# Side-chain changes in a minibinder against a Phycisphaerae thioredoxin domain-containing protein

Target, from a Phycisphaerae bacterium: MRILILLSLIMMSAGCASPQHTPAAKSESMRVLQGQPGEVVLLVFGSPDCPISNALSPEYQRLHEQLRERGGRFYLVHARPDVTMEKAKAHARDYRLNMPIVLDPDHALVKSMGATVTPEAVVLVLDGDGSYRKVYQGQVNNLYASLGNRRDHATEFWARDAIDASFDGGEVEVAYRKPLGCYIEQQR

Starting binder, 64 residues: QEEDFDSEDFEEYEERIFRELRRDWEEAERNGGKSKFFRNAEDYERFKKYIRRMLRRYRERRRR

The site comprised the target's helical residues Pro51, Ile52, Asp94 and Tyr95 and neighbouring loops, including Tyr144 to Arg150 and Gly181 to Glu185. The binder met it with two helices and their connecting loop. All structures and outcomes here were predicted computationally, and none was measured. Each variant was built from and compared with the reference, the best design up to that point.

## Pro16, Arg36, Gln46 and Ile47

With proline in place of Arg16, arginine in place of Lys36, glutamine in place of Arg46 and isoleucine in place of Phe47, the binder ranked far lower. No reliable binding arrangement emerged. Proline may have disrupted the first helix, but the loop's Lys36 and the second helix's Phe47 had also touched the target, so the cause remained open.

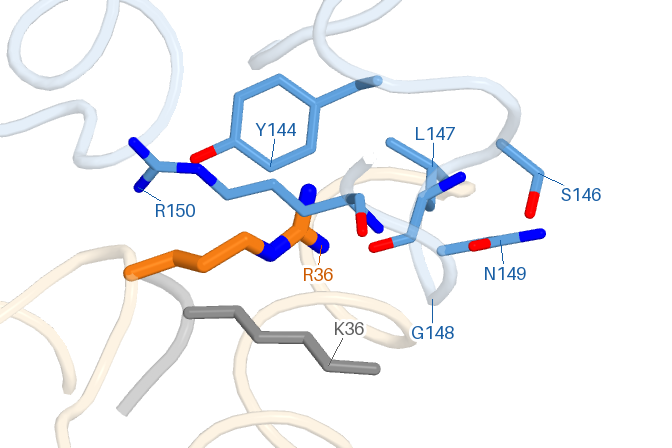
Arginine in place of Lys36, overlaid on the reference pose near target Tyr144 and Arg150, with the old side chain gray, the new orange and target residues blue. Each close-up shows one of several predicted models, with close polar atoms joined by dashes; some don't hold up in repeat predictions, and the text doesn't count them.

## Leu43

Leucine in place of Asp43 was predicted to destabilize the complex severely, leaving its geometry uncertain. This second-helix aspartate had hydrogen-bonded to target Tyr95. A leucine side chain cannot do so, which probably explained the loss.

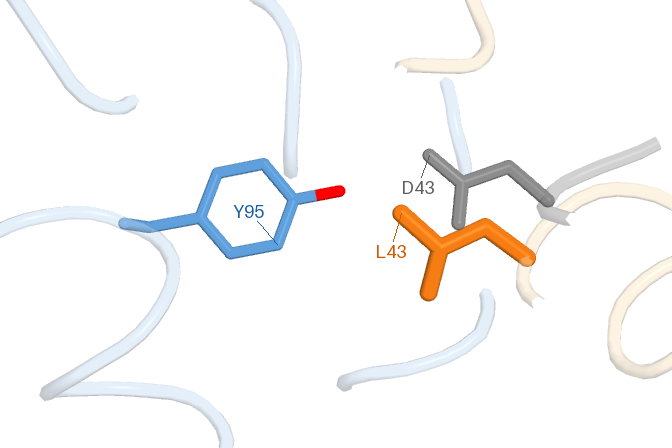
Leucine in place of Asp43, beside target Tyr95.

## Ala50

Alanine in place of Tyr50, in the second helix, ranked far lower. The ring had rested against target Asp49 and Arg80, whereas the methyl group reached only Asp49. Binder Lys36 also stopped packing against target Arg150, suggesting effects beyond the changed position.

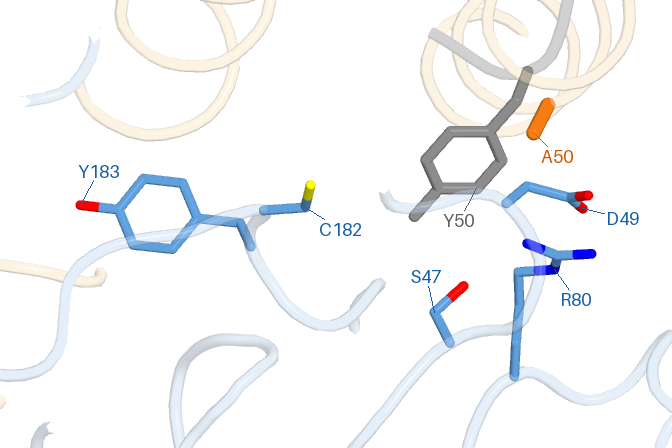
Alanine in place of Tyr50, near target Asp49 and Arg80.

## Glu5

Glutamate in place of Phe5 left the ranking essentially unchanged. Packing between this first-helix position and target Lys178 dwindled to a graze, so that contact appeared dispensable.

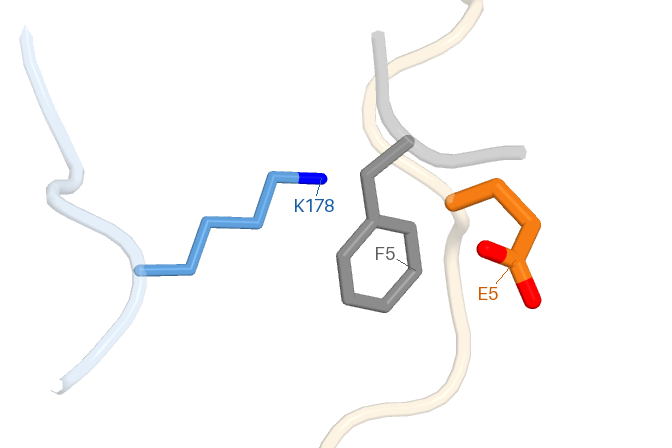
Glutamate in place of Phe5, beside target Lys178.

## Ser50

Serine in place of Tyr50 was predicted to destabilize the complex. Like alanine, it kept contact with target Asp49 but fell short of Arg80. The contacts did not explain its milder penalty.

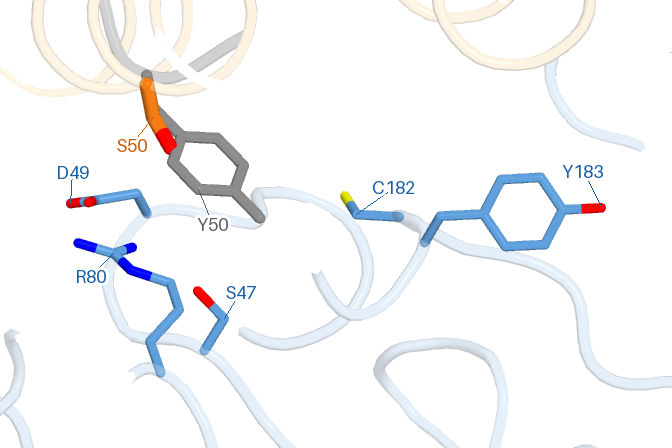
Serine in place of Tyr50, near target Asp49 and Arg80.

## Leu17, Glu43, Glu48 and Ala50

A variant with leucine in place of Ile17, glutamate in place of Asp43, glutamate in place of Lys48 and alanine in place of Tyr50 ranked higher and became the reference. In the first helix, Leu17 kept the contact with target Leu147 and added Cys182. Glu43 preserved the hydrogen bond to target Tyr95, while position 48 had no persistent contact before or after.

Binder Arg46 gained a hydrogen bond to the backbone of target Pro48, and binder Arg53 was no longer close to the like-charged target Arg80. No single change could be credited, but Ala50, costly alone, was tolerated in this company.

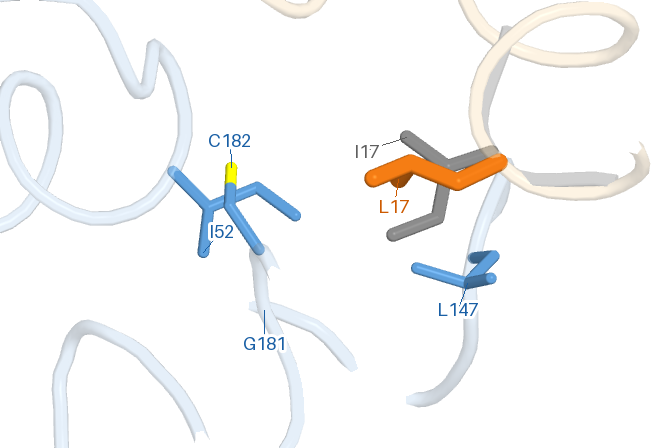
Leucine in place of Ile17, near target Leu147 and Cys182.

## Asp13, Lys14, Arg36 and Lys57

Combining aspartate in place of Tyr13, lysine in place of Glu14, arginine in place of Lys36 and lysine in place of Arg57 ranked far lower. The binder could not be placed reliably. In the first helix, Tyr13 and Glu14 had hydrogen-bonded to the target backbone at Gly181 and Tyr183, respectively; in the second, Arg57 had paired with target Glu185. Disturbing these together with the loop may have removed too many anchors.

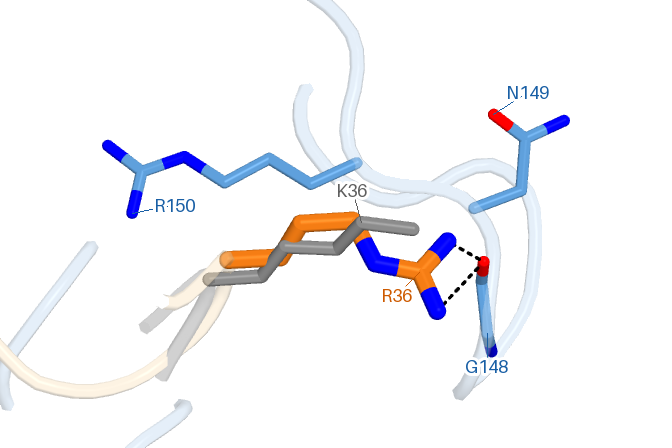
Arginine in place of Lys36, near target Gly148, Asn149 and Arg150.

## Glu36, Arg38, Ser57 and Gly61

Glutamate in place of Lys36, arginine in place of Phe38, serine in place of Arg57 and glycine in place of Arg61 together were predicted to destabilize the complex greatly. No dependable pose remained. The changes put a charge where a ring had covered nonpolar target Pro51 and removed both arginines that paired with target Glu185. Their separate costs were unresolved.

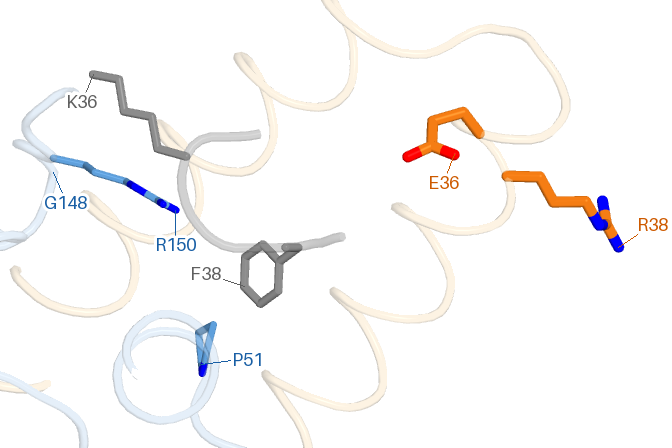
Glutamate in place of Lys36 and arginine in place of Phe38, overlaid on the reference pose near target Pro51, Gly148 and Arg150.

## Asp50

Aspartate in place of Ala50 ranked lower. It formed a salt bridge with target Arg80 but brought negative charge close to target Asp49, and binder Arg46 lost its bond to target Pro48. These costs apparently outweighed the new pairing.

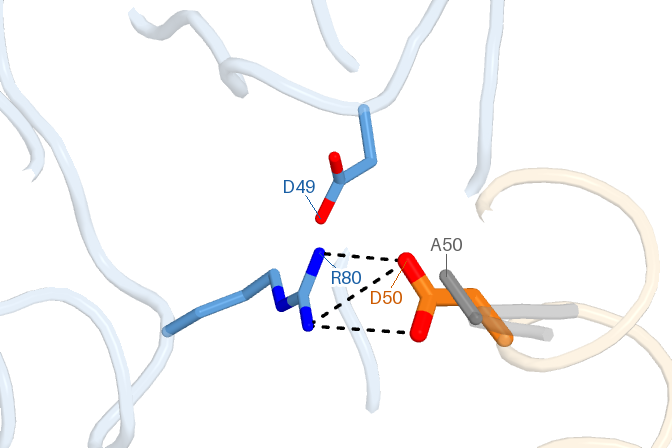
Aspartate in place of Ala50, near target Asp49 and Arg80.

## Lys2, Gln37, Tyr43 and Lys46

With lysine in place of Glu2, glutamine in place of Phe37, tyrosine in place of Glu43 and lysine in place of Arg46, the binder ranked far lower. Its placement became uncertain. Glu2 had made no lasting contact, but the loop's Phe37 had nestled against target Pro51, Ile52 and Tyr144, a patch probably ill-suited to polar glutamine. Disruption of the polar bonds from positions 43 and 46 could equally have contributed.

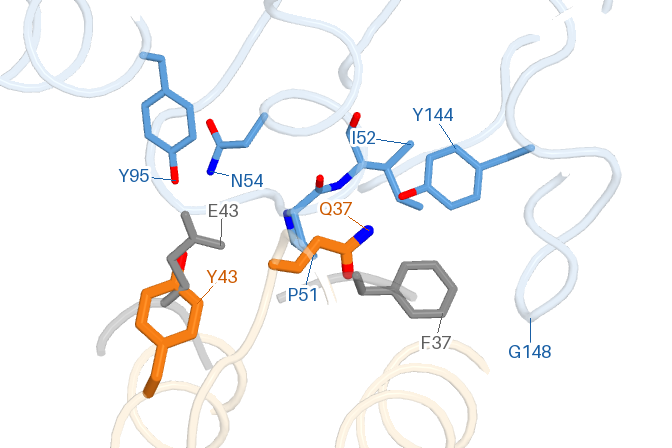
Glutamine in place of Phe37 and tyrosine in place of Glu43, overlaid on the reference pose near target Pro51, Ile52, Tyr95 and Tyr144.

## Glu36

On its own, glutamate in place of Lys36 was predicted to destabilize the complex. Lysine had hydrogen-bonded through its backbone to target Tyr144 and Arg150, bonded to the backbone of Gly148, and packed against Arg150. Glutamate retained only the backbone bond to Arg150. Fit seemed to matter more here than a charge complementary to that arginine.

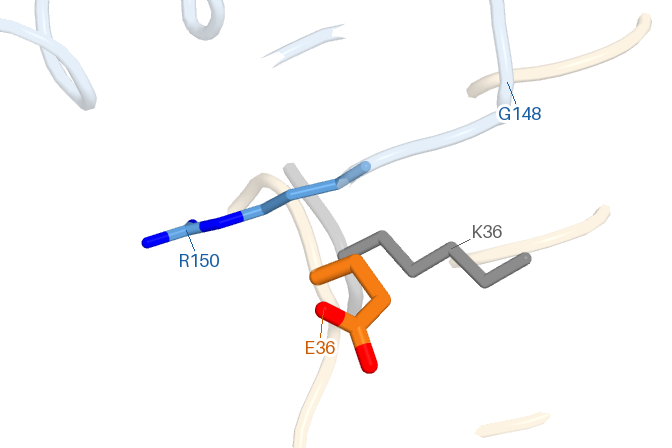
Glutamate in place of Lys36, near target Gly148 and Arg150.

## Ala53

Alanine in place of Arg53 made no appreciable difference to the ranking. The second helix lost a salt bridge to target Asp82, which apparently contributed little, as is common for solvent-exposed ion pairs.

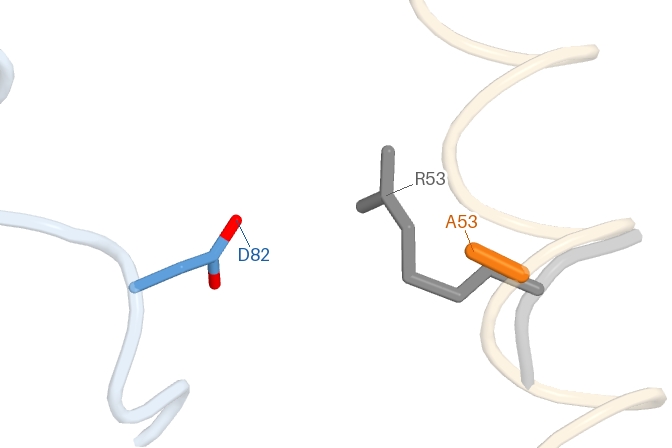
Alanine in place of Arg53, near target Asp82.

## Tyr37

Tyrosine in place of Phe37 was predicted to stabilize the complex, and this variant became the reference. The ring still lay against target Pro51, Ile52 and Tyr144, and the residue gained a hydrogen bond to the Gly148 backbone, presumably through its hydroxyl. Adding that bond without sacrificing the ring's packing probably explained the gain. Binder Glu20 also came against target Leu147 and Gly148, while binder Tyr13 left Leu147.

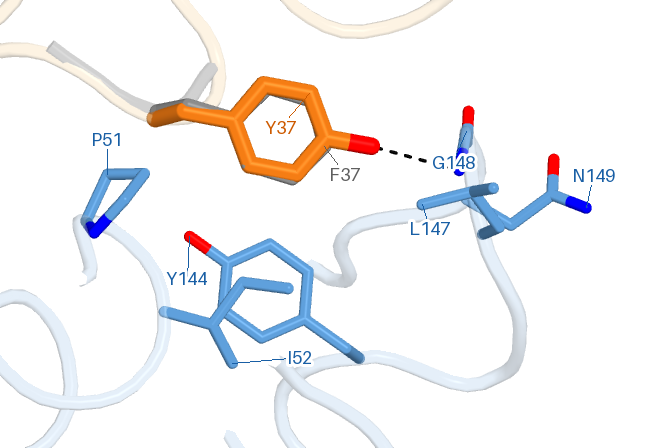
Tyrosine in place of Phe37, among target Pro51, Ile52, Tyr144 and Gly148.

## Val20, Leu36, Asp43 and Gln54

A variant carrying valine in place of Glu20, leucine in place of Lys36, aspartate in place of Glu43 and glutamine in place of Met54 ranked about level with the reference, which was retained. Val20 and Leu36 both lost contact with target Gly148, although Leu36 still packed against Arg150. Asp43 kept the bond to target Tyr95 but sat near the like-charged Asp94. Gln54, in the second helix, added a hydrogen bond to the backbone of target Tyr183. Gains and losses may have cancelled.

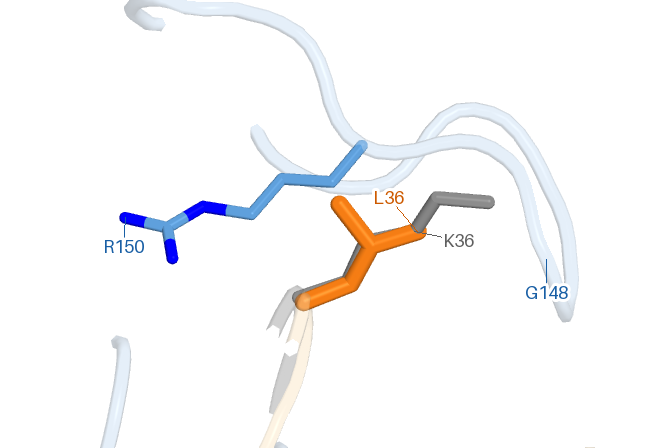
Leucine in place of Lys36, near target Gly148 and Arg150.

## Tyr36

Tyrosine in place of Lys36 ranked far lower, and no credible docked arrangement was found. The bulky, rigid ring may not have fitted beside target Gly148 and Arg150, where lysine and leucine had been accommodated.

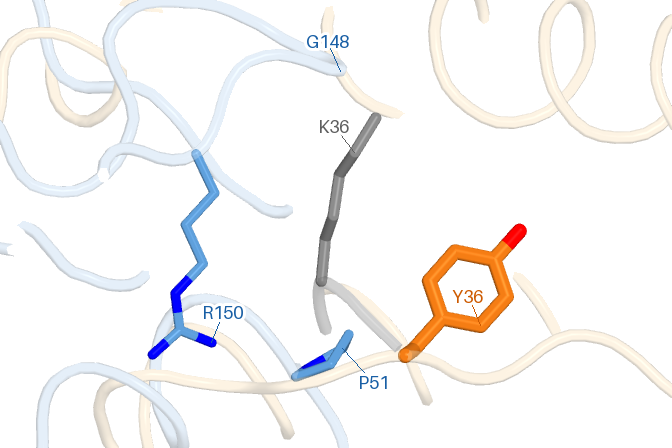
Tyrosine in place of Lys36, overlaid on the reference pose near target Pro51, Gly148 and Arg150.

## The final design and the target's preferences

The best design carried Leu17, Tyr37, Glu43, Glu48 and Ala50. It ranked far higher than the start, with a confidently predicted interface.

Final binder: QEEDFDSEDFEEYEERLFRELRRDWEEAERNGGKSKYFRNAEEYERFEKAIRRMLRRYRERRRR

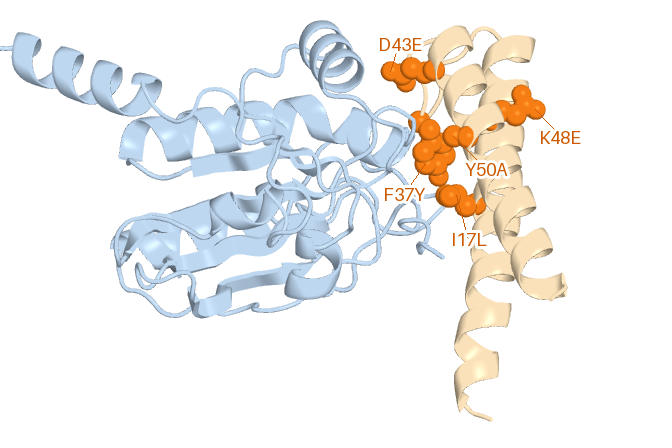
The final complex, with the target pale blue, the binder pale orange and side chains differing from the start as orange spheres.

The predictions favored a binder loop with an aromatic ring at position 37, preferably tyrosine, covering target Pro51, Ile52 and Tyr144 while bonding to Gly148. Position 36 suited lysine, with leucine tolerated in one combination. Position 43 favored an acidic hydrogen-bond partner for target Tyr95.

Other contacts in the final model were not tested individually. Binder Leu21, Phe38 and Phe47 surrounded target Pro51, and Leu17 met Leu147 and Cys182. Binder Tyr13 and Glu14 bonded to the target backbone, while arginines 39, 46, 57 and 61 paired with target Asp94, Asp49 and Glu185.

The predictions disfavored glutamate or tyrosine at 36, leucine at 43 and aspartate at 50. A small residue at 50 ranked well only alongside other changes, whereas positions 5 and 53 tolerated losing their contacts.